# Side-chain swaps in a nanobody against an N-acetyltransferase domain-containing protein

The target is an N-acetyltransferase domain-containing protein from Bacillota.

Target sequence: MVENFVIVPLTTEDREQACRVFEQTIPEAFAAEGLGHLIEDIREEVDGKRKLVNAALGAASSSDPHGKGKTAGESPVLFLVAKIGREVVGTISYGPCGKETRDCTRNALDEVGELGSLYVLPAYQGQGIGAALIEAMAKALQERGIERFCLDSGYKRAQQKWLRKFGEPYVVAKDYWGPGQDHMVWLCQVGDYVVRR

Starting nanobody (VHH), numbered sequentially along the chain: DVQLVESGGGVVQPGGSLRLSCVASGYTVSLFSMGWYRQAPGKEREKVAHITRDGDTEYADSAKGRFTISRDESKNTVYLQMNSLRPEDTAAYYCRAAAARIIGEYWGQGTLVTVSS

Modelled complex:
Amino acid sequence: MVENFVIVPLTTEDREQACRVFEQTIPEAFAAEGLGHLIEDIREEVDGKRKLVNAALGAASSSDPHGKGKTAGESPVLFLVAKIGREVVGTISYGPCGKETRDCTRNALDEVGELGSLYVLPAYQGQGIGAALIEAMAKALQERGIERFCLDSGYKRAQQKWLRKFGEPYVVAKDYWGPGQDHMVWLCQVGDYVVRR
Amino acid sequence: DVQLVESGGGVVQPGGSLRLSCVASGYTVSLFSMGWYRQAPGKEREKVAHITRDGDTEYADSAKGRFTISRDESKNTVYLQMNSLRPEDTAAYYCRAAAARIIGEYWGQGTLVTVSS
């Protein structure tokens, strides 16, 4: 493992560097598929992650807890960053399930929050930072009394990784994105991913 | 396997109108950013119109005010309404679907539009 990295909640000071993680990792993922020329599609994806960062920062700064209850079926938006010194080198998020998860599960997981936005800068990949981000998020969820999370993927490379990490999917929607392009949803117990030692 | 099928092309006089359709099979159009592109003989393929998954639209300068992209999810179809057609609109028109969630891009086979007197 790289020494000196820490995992902390996203703060306003981290906004620009977290967005820089998206700006570096998302184009690399497209380039790895021979699709680096899709500049507008890459920009659209990066902008979506910027909006998520801004939403997470807005929720964190709210001084109005709206009393004891949350709206039924809503999950909090949480965003963690991995840092080396002052540099953000990785991200992970948790929030309400996206369109694909709702569609593929027929809304069965509407009250279960979804992990996403898991990125590690290319120079720091392969050093256990991704696994540490998942473990840190699981710990943060456990501390909030959240017992389950989901995640989804239609991207074949991510599916191979998540099959190894999370095991058998909760749902496999065959050909969801077209012939040969399945969508997978995992439903996981938070306690299985909390490091206790 | 035909995935995106365009239709509605043909020969039309200047000032006329055509509506192109792109029927998707095996793809749900609301999951994708959809677009219309065109390629005149000897020229590079160029974007004409685009609609995001959220319904936001964009147009090339040459198409603004004359062309309209729309989506009908019940028919799994994307349309390009082309009004006030000009000879320079003559091209093969292609439907495109793209989704960042799978890092994927798909094209139809094209439909020919000829604008001539």

All structures and binding effects described here are computed, and none has been measured.

## Design 1: Y27L, S33G, R53H and A100V

The affinity of the Y27L, S33G, R53H and A100V variant is estimated to be close to that of the starting design, which remains the current lead.

In CDR1, Y27 rests against target W177 and G178, whereas leucine only grazes W177. Glycine at 33 gives up the serine's hydrogen bond to target E44, and histidine at 53 in CDR2 loses the arginine's salt bridge to target E100. In CDR3, valine at 100 keeps the alanine's contact with target E45 but not with F30. The contacts do not explain why these losses cost so little.

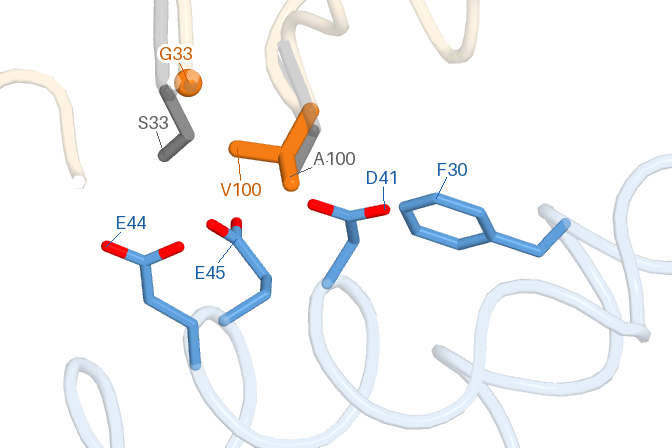
A100V and S33G with target F30, D41, E44 and E45; close-ups show old side chains in gray, new ones in orange and target residues in blue. The close-ups each come from a single predicted structure, whose polar contacts are dashed; a bond that most other predictions lack is treated as absent in the text.

## Design 2: Y27S, E58D, R96K and R101Y

The predicted status of Y27S, E58D, R96K and R101Y is sharply diminished affinity versus the current lead. The variant cannot be placed reliably on the target, so only the old contacts offer clues.

R101 in CDR3 forms salt bridges with target E100 and D152 and lies against W177. A neutral tyrosine cannot supply that charge pairing. Serine at 27 removes the ring that meets target W177 and G178. The other swaps conserve charge, at R96, which pairs with target D41, and at E58, which sits near the like-charged target E40. R101Y is a plausible cause of the drop, but its effect is not isolated.

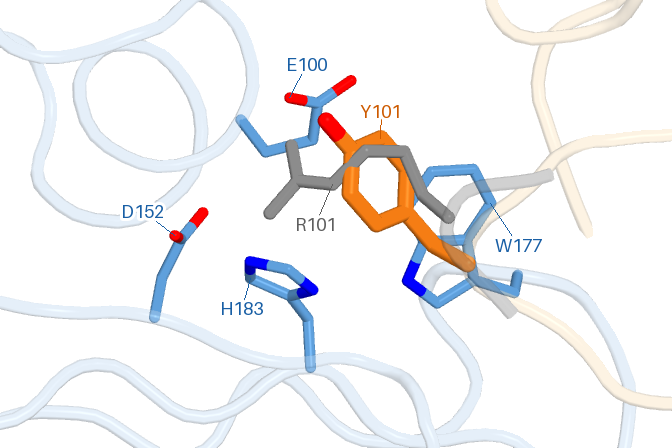
R101Y, with the variant laid onto the earlier design's pose, beside target E100, D152, W177 and H183.

## Design 3: F32M

Bearing the F32M swap, the binder is predicted to bind less strongly than the current lead.

F32 in CDR1 sits against target W177, and methionine finds no stable contact. Binder L31 and R101 also lose touch with W177. New contacts appear, from binder Y27 to target Y176 and from binder S30 and L31 to target K99, but evidently do not compensate. The rigid phenyl ring may help organize neighboring side chains around the tryptophan.

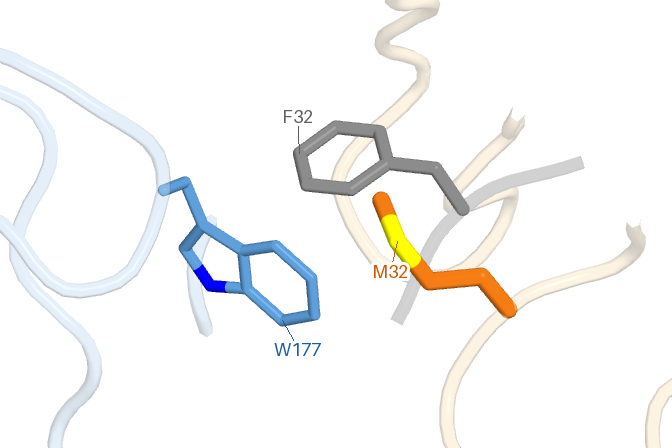
F32M beside target W177.

## Design 4: F32N

The modelled grip of the F32N variant loosens greatly relative to the current lead, and no dependable binding position emerges.

Asparagine puts a small polar amide where the phenyl ring meets target W177. Together with F32M, this suggests that nonpolar bulk helps at position 32 and that an aromatic ring supplies it better than a flexible chain.

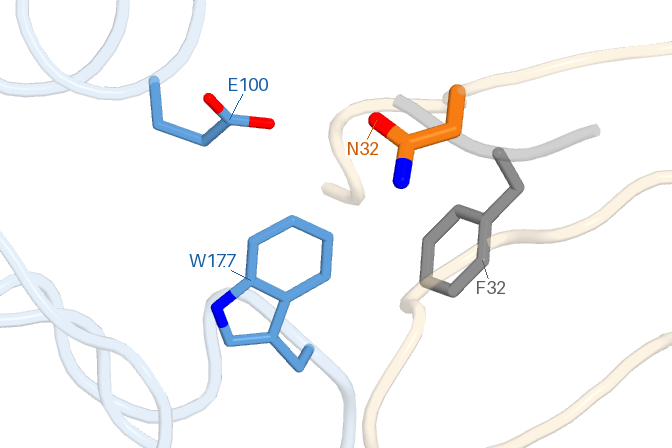
F32N with target E100 and W177.

## Design 5: T52V and I102V

The T52V and I102V variant, set against the current lead, is predicted to be a far weaker binder. Its placement on the target is uncertain.

T52 in CDR2 touches target E44, and valine replaces its hydroxyl with a methyl group beside that acid. I102 in CDR3 fits against target G154 and W177, and valine shortens it by one carbon. Lost polarity, a looser nonpolar fit or both could be responsible.

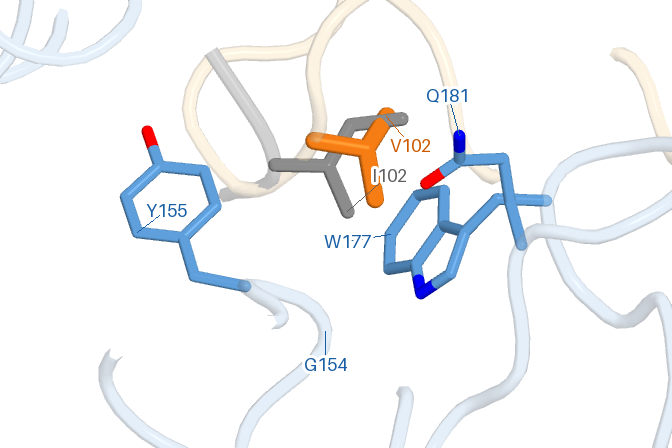
I102V with target G154, Y155, W177 and Q181.

## Design 6: R53L, I102Y, G104T and Y106I

The affinity of the R53L, I102Y, G104T and Y106I variant is estimated to be far lower than that of the current lead, and the modelled complex is too uncertain to read.

Leucine at 53 cannot keep the salt bridge to target E100, and tyrosine at 102 may crowd the space beside target G154 and W177. G104 and Y106 in CDR3 have only marginal contacts to lose, with target L35 and Q181 respectively. Both designs that alter I102 fare poorly, though each carries other swaps.

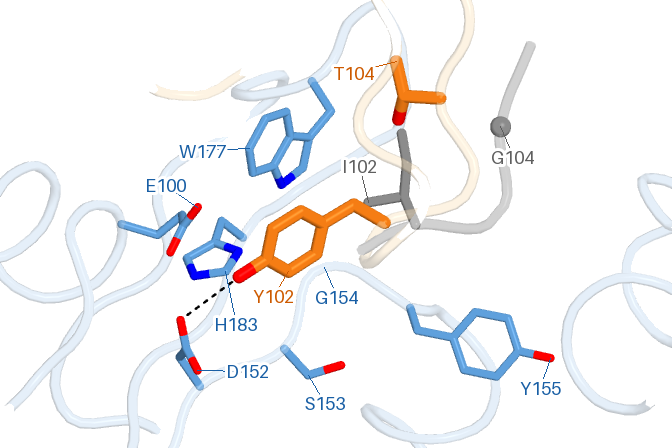
I102Y and G104T with target E100, D152, S153, G154, Y155, W177 and H183.

## Design 7: G104R

The predicted status of G104R is improved affinity over the current lead, and this variant takes its place.

Glycine at 104 only brushes target L35. Arginine reaches target E33 and forms a salt bridge. The gain probably comes from adding a positive charge to face an acidic surface, at a position that previously offered little contact.

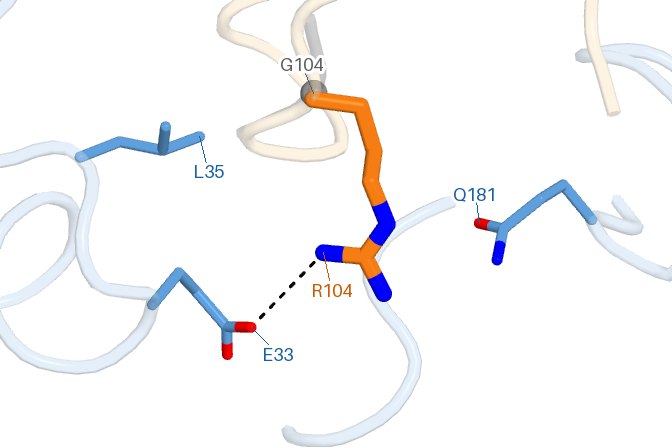
G104R with target E33, L35 and Q181.

## Design 8: L31K

Bearing the L31K swap, the binder is expected to bind less strongly than the current lead.

L31 in CDR1 lies against target Y176 and W177. Lysine keeps both contacts and adds a hydrogen bond to the Y176 backbone, so the contacts alone do not explain the decline. One possibility is that moving a charged amine partly out of water costs more than the bond returns.

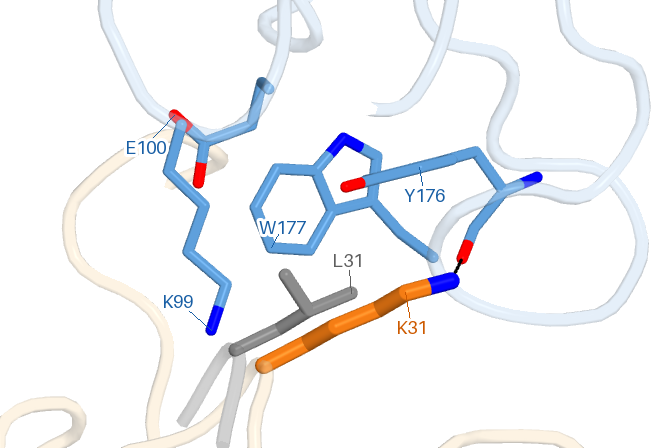
L31K with target K99, E100, Y176 and W177.

## Design 9: G26D

The modelled grip of the G26D variant tightens, and it becomes the current lead, carrying G104R with it.

Before the swap, G26 in CDR1 only skims target D175 and G178. Aspartate settles against target P179. No salt bridge appears, so the benefit may come from added contact or an altered loop shape.

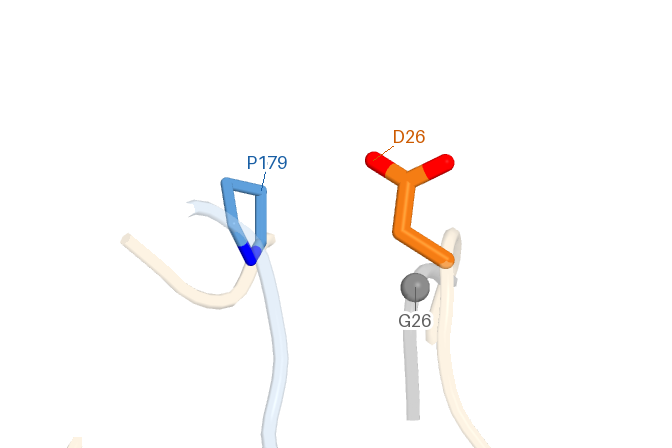
G26D beside target P179.

## Design 10: L31K and A98L

The L31K and A98L variant, set against the current lead, is predicted to be a roughly equivalent binder, and neither swap is kept.

Lysine at 31 again bonds to the backbone of target Y176, but here loses the leucine's contact with W177. In CDR3, leucine at 98 presses against target D41, which alanine scarcely reaches. Elsewhere, binder F32 parts from target W177 and binder I103 from target Y155. Gains and losses appear to cancel.

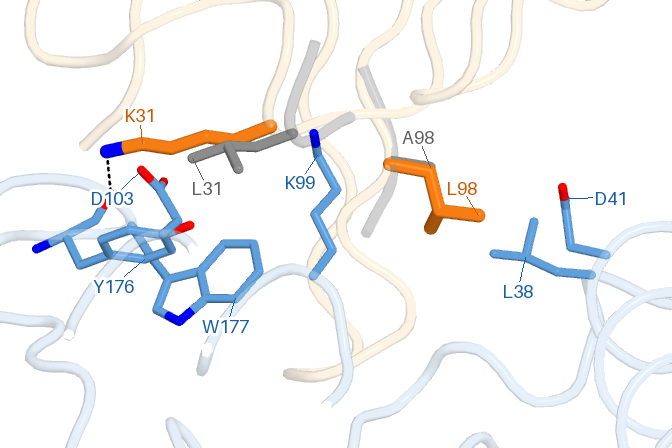
L31K and A98L with target L38, D41, K99, D103, Y176 and W177.

## Design 11: T52N

The affinity of the T52N variant is estimated to be close to that of the current lead, which stays unchanged.

In this background, neither threonine nor asparagine at 52 holds a persistent contact with the target. Exchanging small polar side chains at a disengaged CDR2 position would be expected to matter little.

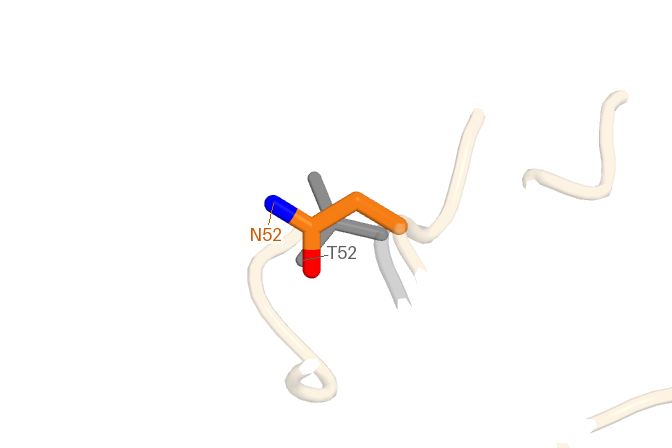
T52N, with no target residue close enough to be drawn.

## Design 12: L31K

The predicted status of L31K, now added to the lead containing G26D, is diminished affinity.

As in design 8, lysine preserves the leucine's contacts with target Y176 and W177 and adds a hydrogen bond to the Y176 backbone, without benefit. Design 10 differs from this variant only by A98L and matches the current lead, which suggests that the larger side chain at 98 offsets the cost of lysine.

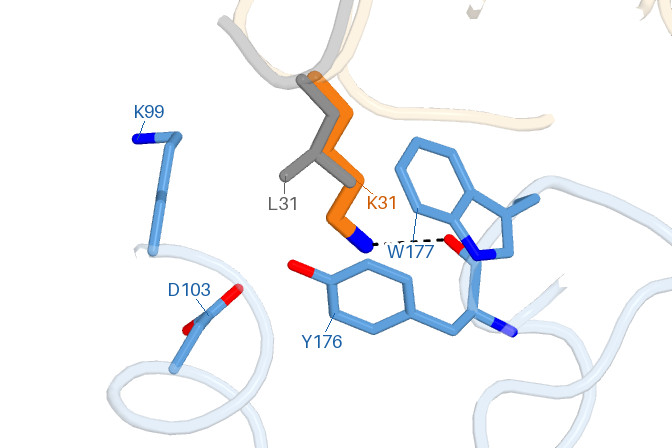
L31K with target K99, D103, Y176 and W177.

## Design 13: L31K and E105L

Bearing the L31K and E105L swaps, the binder is predicted to bind far less strongly than the current lead.

Lysine at 31 makes the same contacts as in design 12, so the steeper drop points to E105L in CDR3. Yet leucine touches target L35 and L38 just as glutamate does, and the contacts leave the penalty unexplained. The carboxylate may serve the loop's shape or its exposure to water.

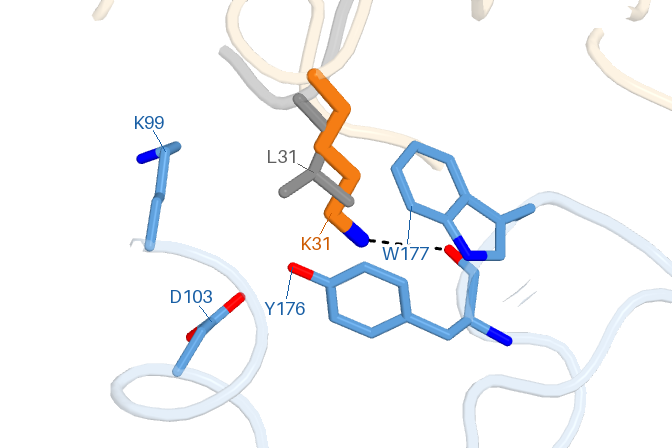
L31K in this variant, with target K99, D103, Y176 and W177.

## Design 14: R96D and A98V

The modelled grip of the R96D and A98V variant tightens, making it the current lead.

Aspartate at 96 gives up the arginine's salt bridge to target D41 and only grazes target L38. Valine at 98 meets both L38 and D41, where alanine hardly reaches D41. Binder S33 gains a hydrogen bond to D41, while binder H50 and framework K47 come to rest against target E40.

Removing the long arginine may let this face sit closer to the target helix, and valine may fill a gap, consistent with the apparent benefit of A98L. Neither swap is tested alone.

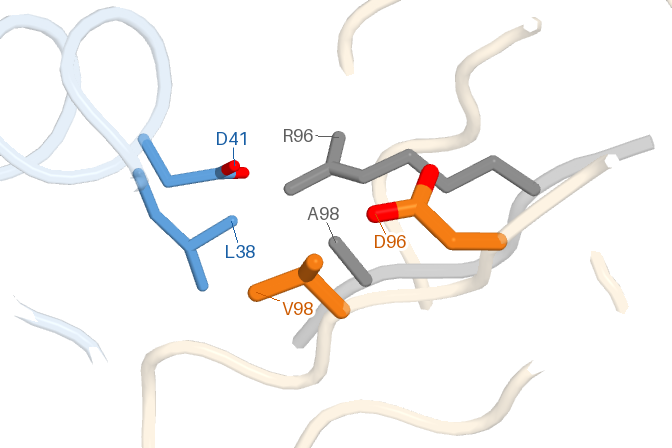
A98V and R96D with target L38 and D41.

## Design 15: D26G, L31K, T52N and E58T

The D26G, L31K, T52N and E58T variant, set against the current lead, is predicted to be a stronger binder and replaces it.

Threonine at 58 rests against target E40, removing a like-charge pairing at the expense of the glutamate's salt bridge to target R43. Asparagine at 52 keeps the contact with target E44 that threonine makes in this background, and adds a hydrogen bond. Lysine at 31 bonds to the backbone of target Y176 and leaves W177. Restoring glycine at 26 sheds only faint contacts with target G178 and P179.

Elsewhere, binder Y27 gains a hydrogen bond to the backbone of target D175, binder I103 reaches target L35, and binder R53 moves near the like-charged target K99. Relief of repulsion at E40 is a plausible contributor, but no single swap can be credited. On their own in earlier leads, L31K lowers predicted affinity and T52N leaves it about the same.

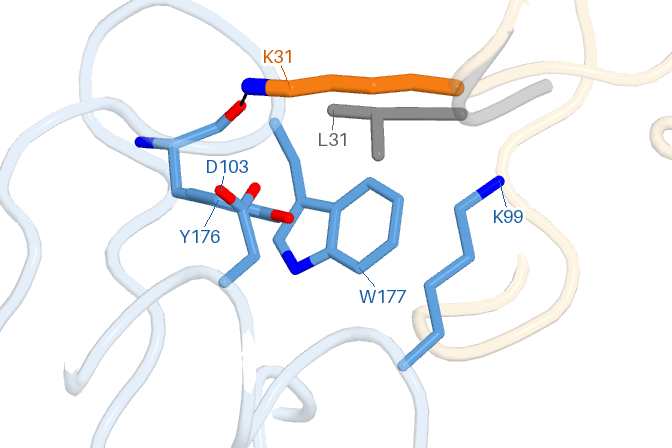
L31K in this combination, with target K99, D103, Y176 and W177.

## The best design

Design 15 is the best overall, with a confidently modelled interface and much higher predicted affinity than the start. It carries L31K, T52N, E58T, R96D, A98V and G104R.

Final sequence: DVQLVESGGGVVQPGGSLRLSCVASGYTVSKFSMGWYRQAPGKEREKVAHINRDGDTTYADSAKGRFTISRDESKNTVYLQMNSLRPEDTAAYYCDAVAARIIREYWGQGTLVTVSS

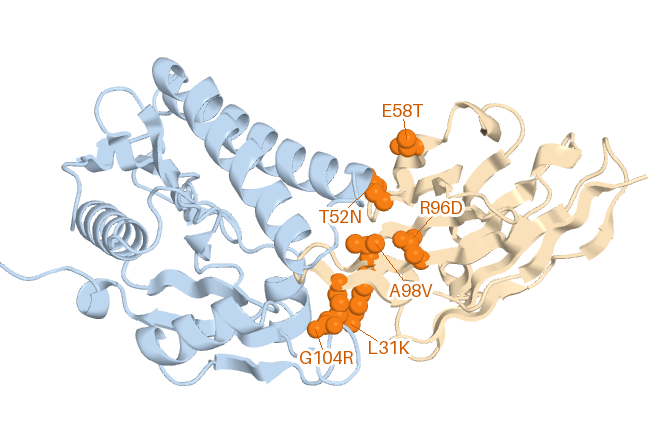
The whole final complex, with the target in pale blue, the binder in pale orange and side chains that differ from the start as orange spheres.

## What this target wants from a binder

The predictions favor aromatic and aliphatic side chains around target W177, supplied by binder Y27, A99 and I102, with I103 covering the patch at target A29, F30, L35 and Y155. They also favor keeping F32, whose replacements both lower predicted affinity, although it has no direct contact in the final model.

Positive charge suits the target's acids. Binder R101 pairs with target E100 and D152 while touching W177, R53 pairs with E100, and K47 with E40. Arginine is preferred to glycine at 104, though in the final model it lies against target Q181 and no longer bridges to E33. Along the target helix bearing E40, D41 and E44, the best design uses compact polar groups at binder positions 33, 50, 52 and 58, and valine at 98 with aspartate at 96.

The predictions argue against leucine at binder position 105 and against L31K as a lone swap. Changes to R101 or I102 look risky, although they are only tried in combination. An added hydrogen bond does not guarantee a predicted gain here, and a salt bridge can be given up when the surrounding fit improves.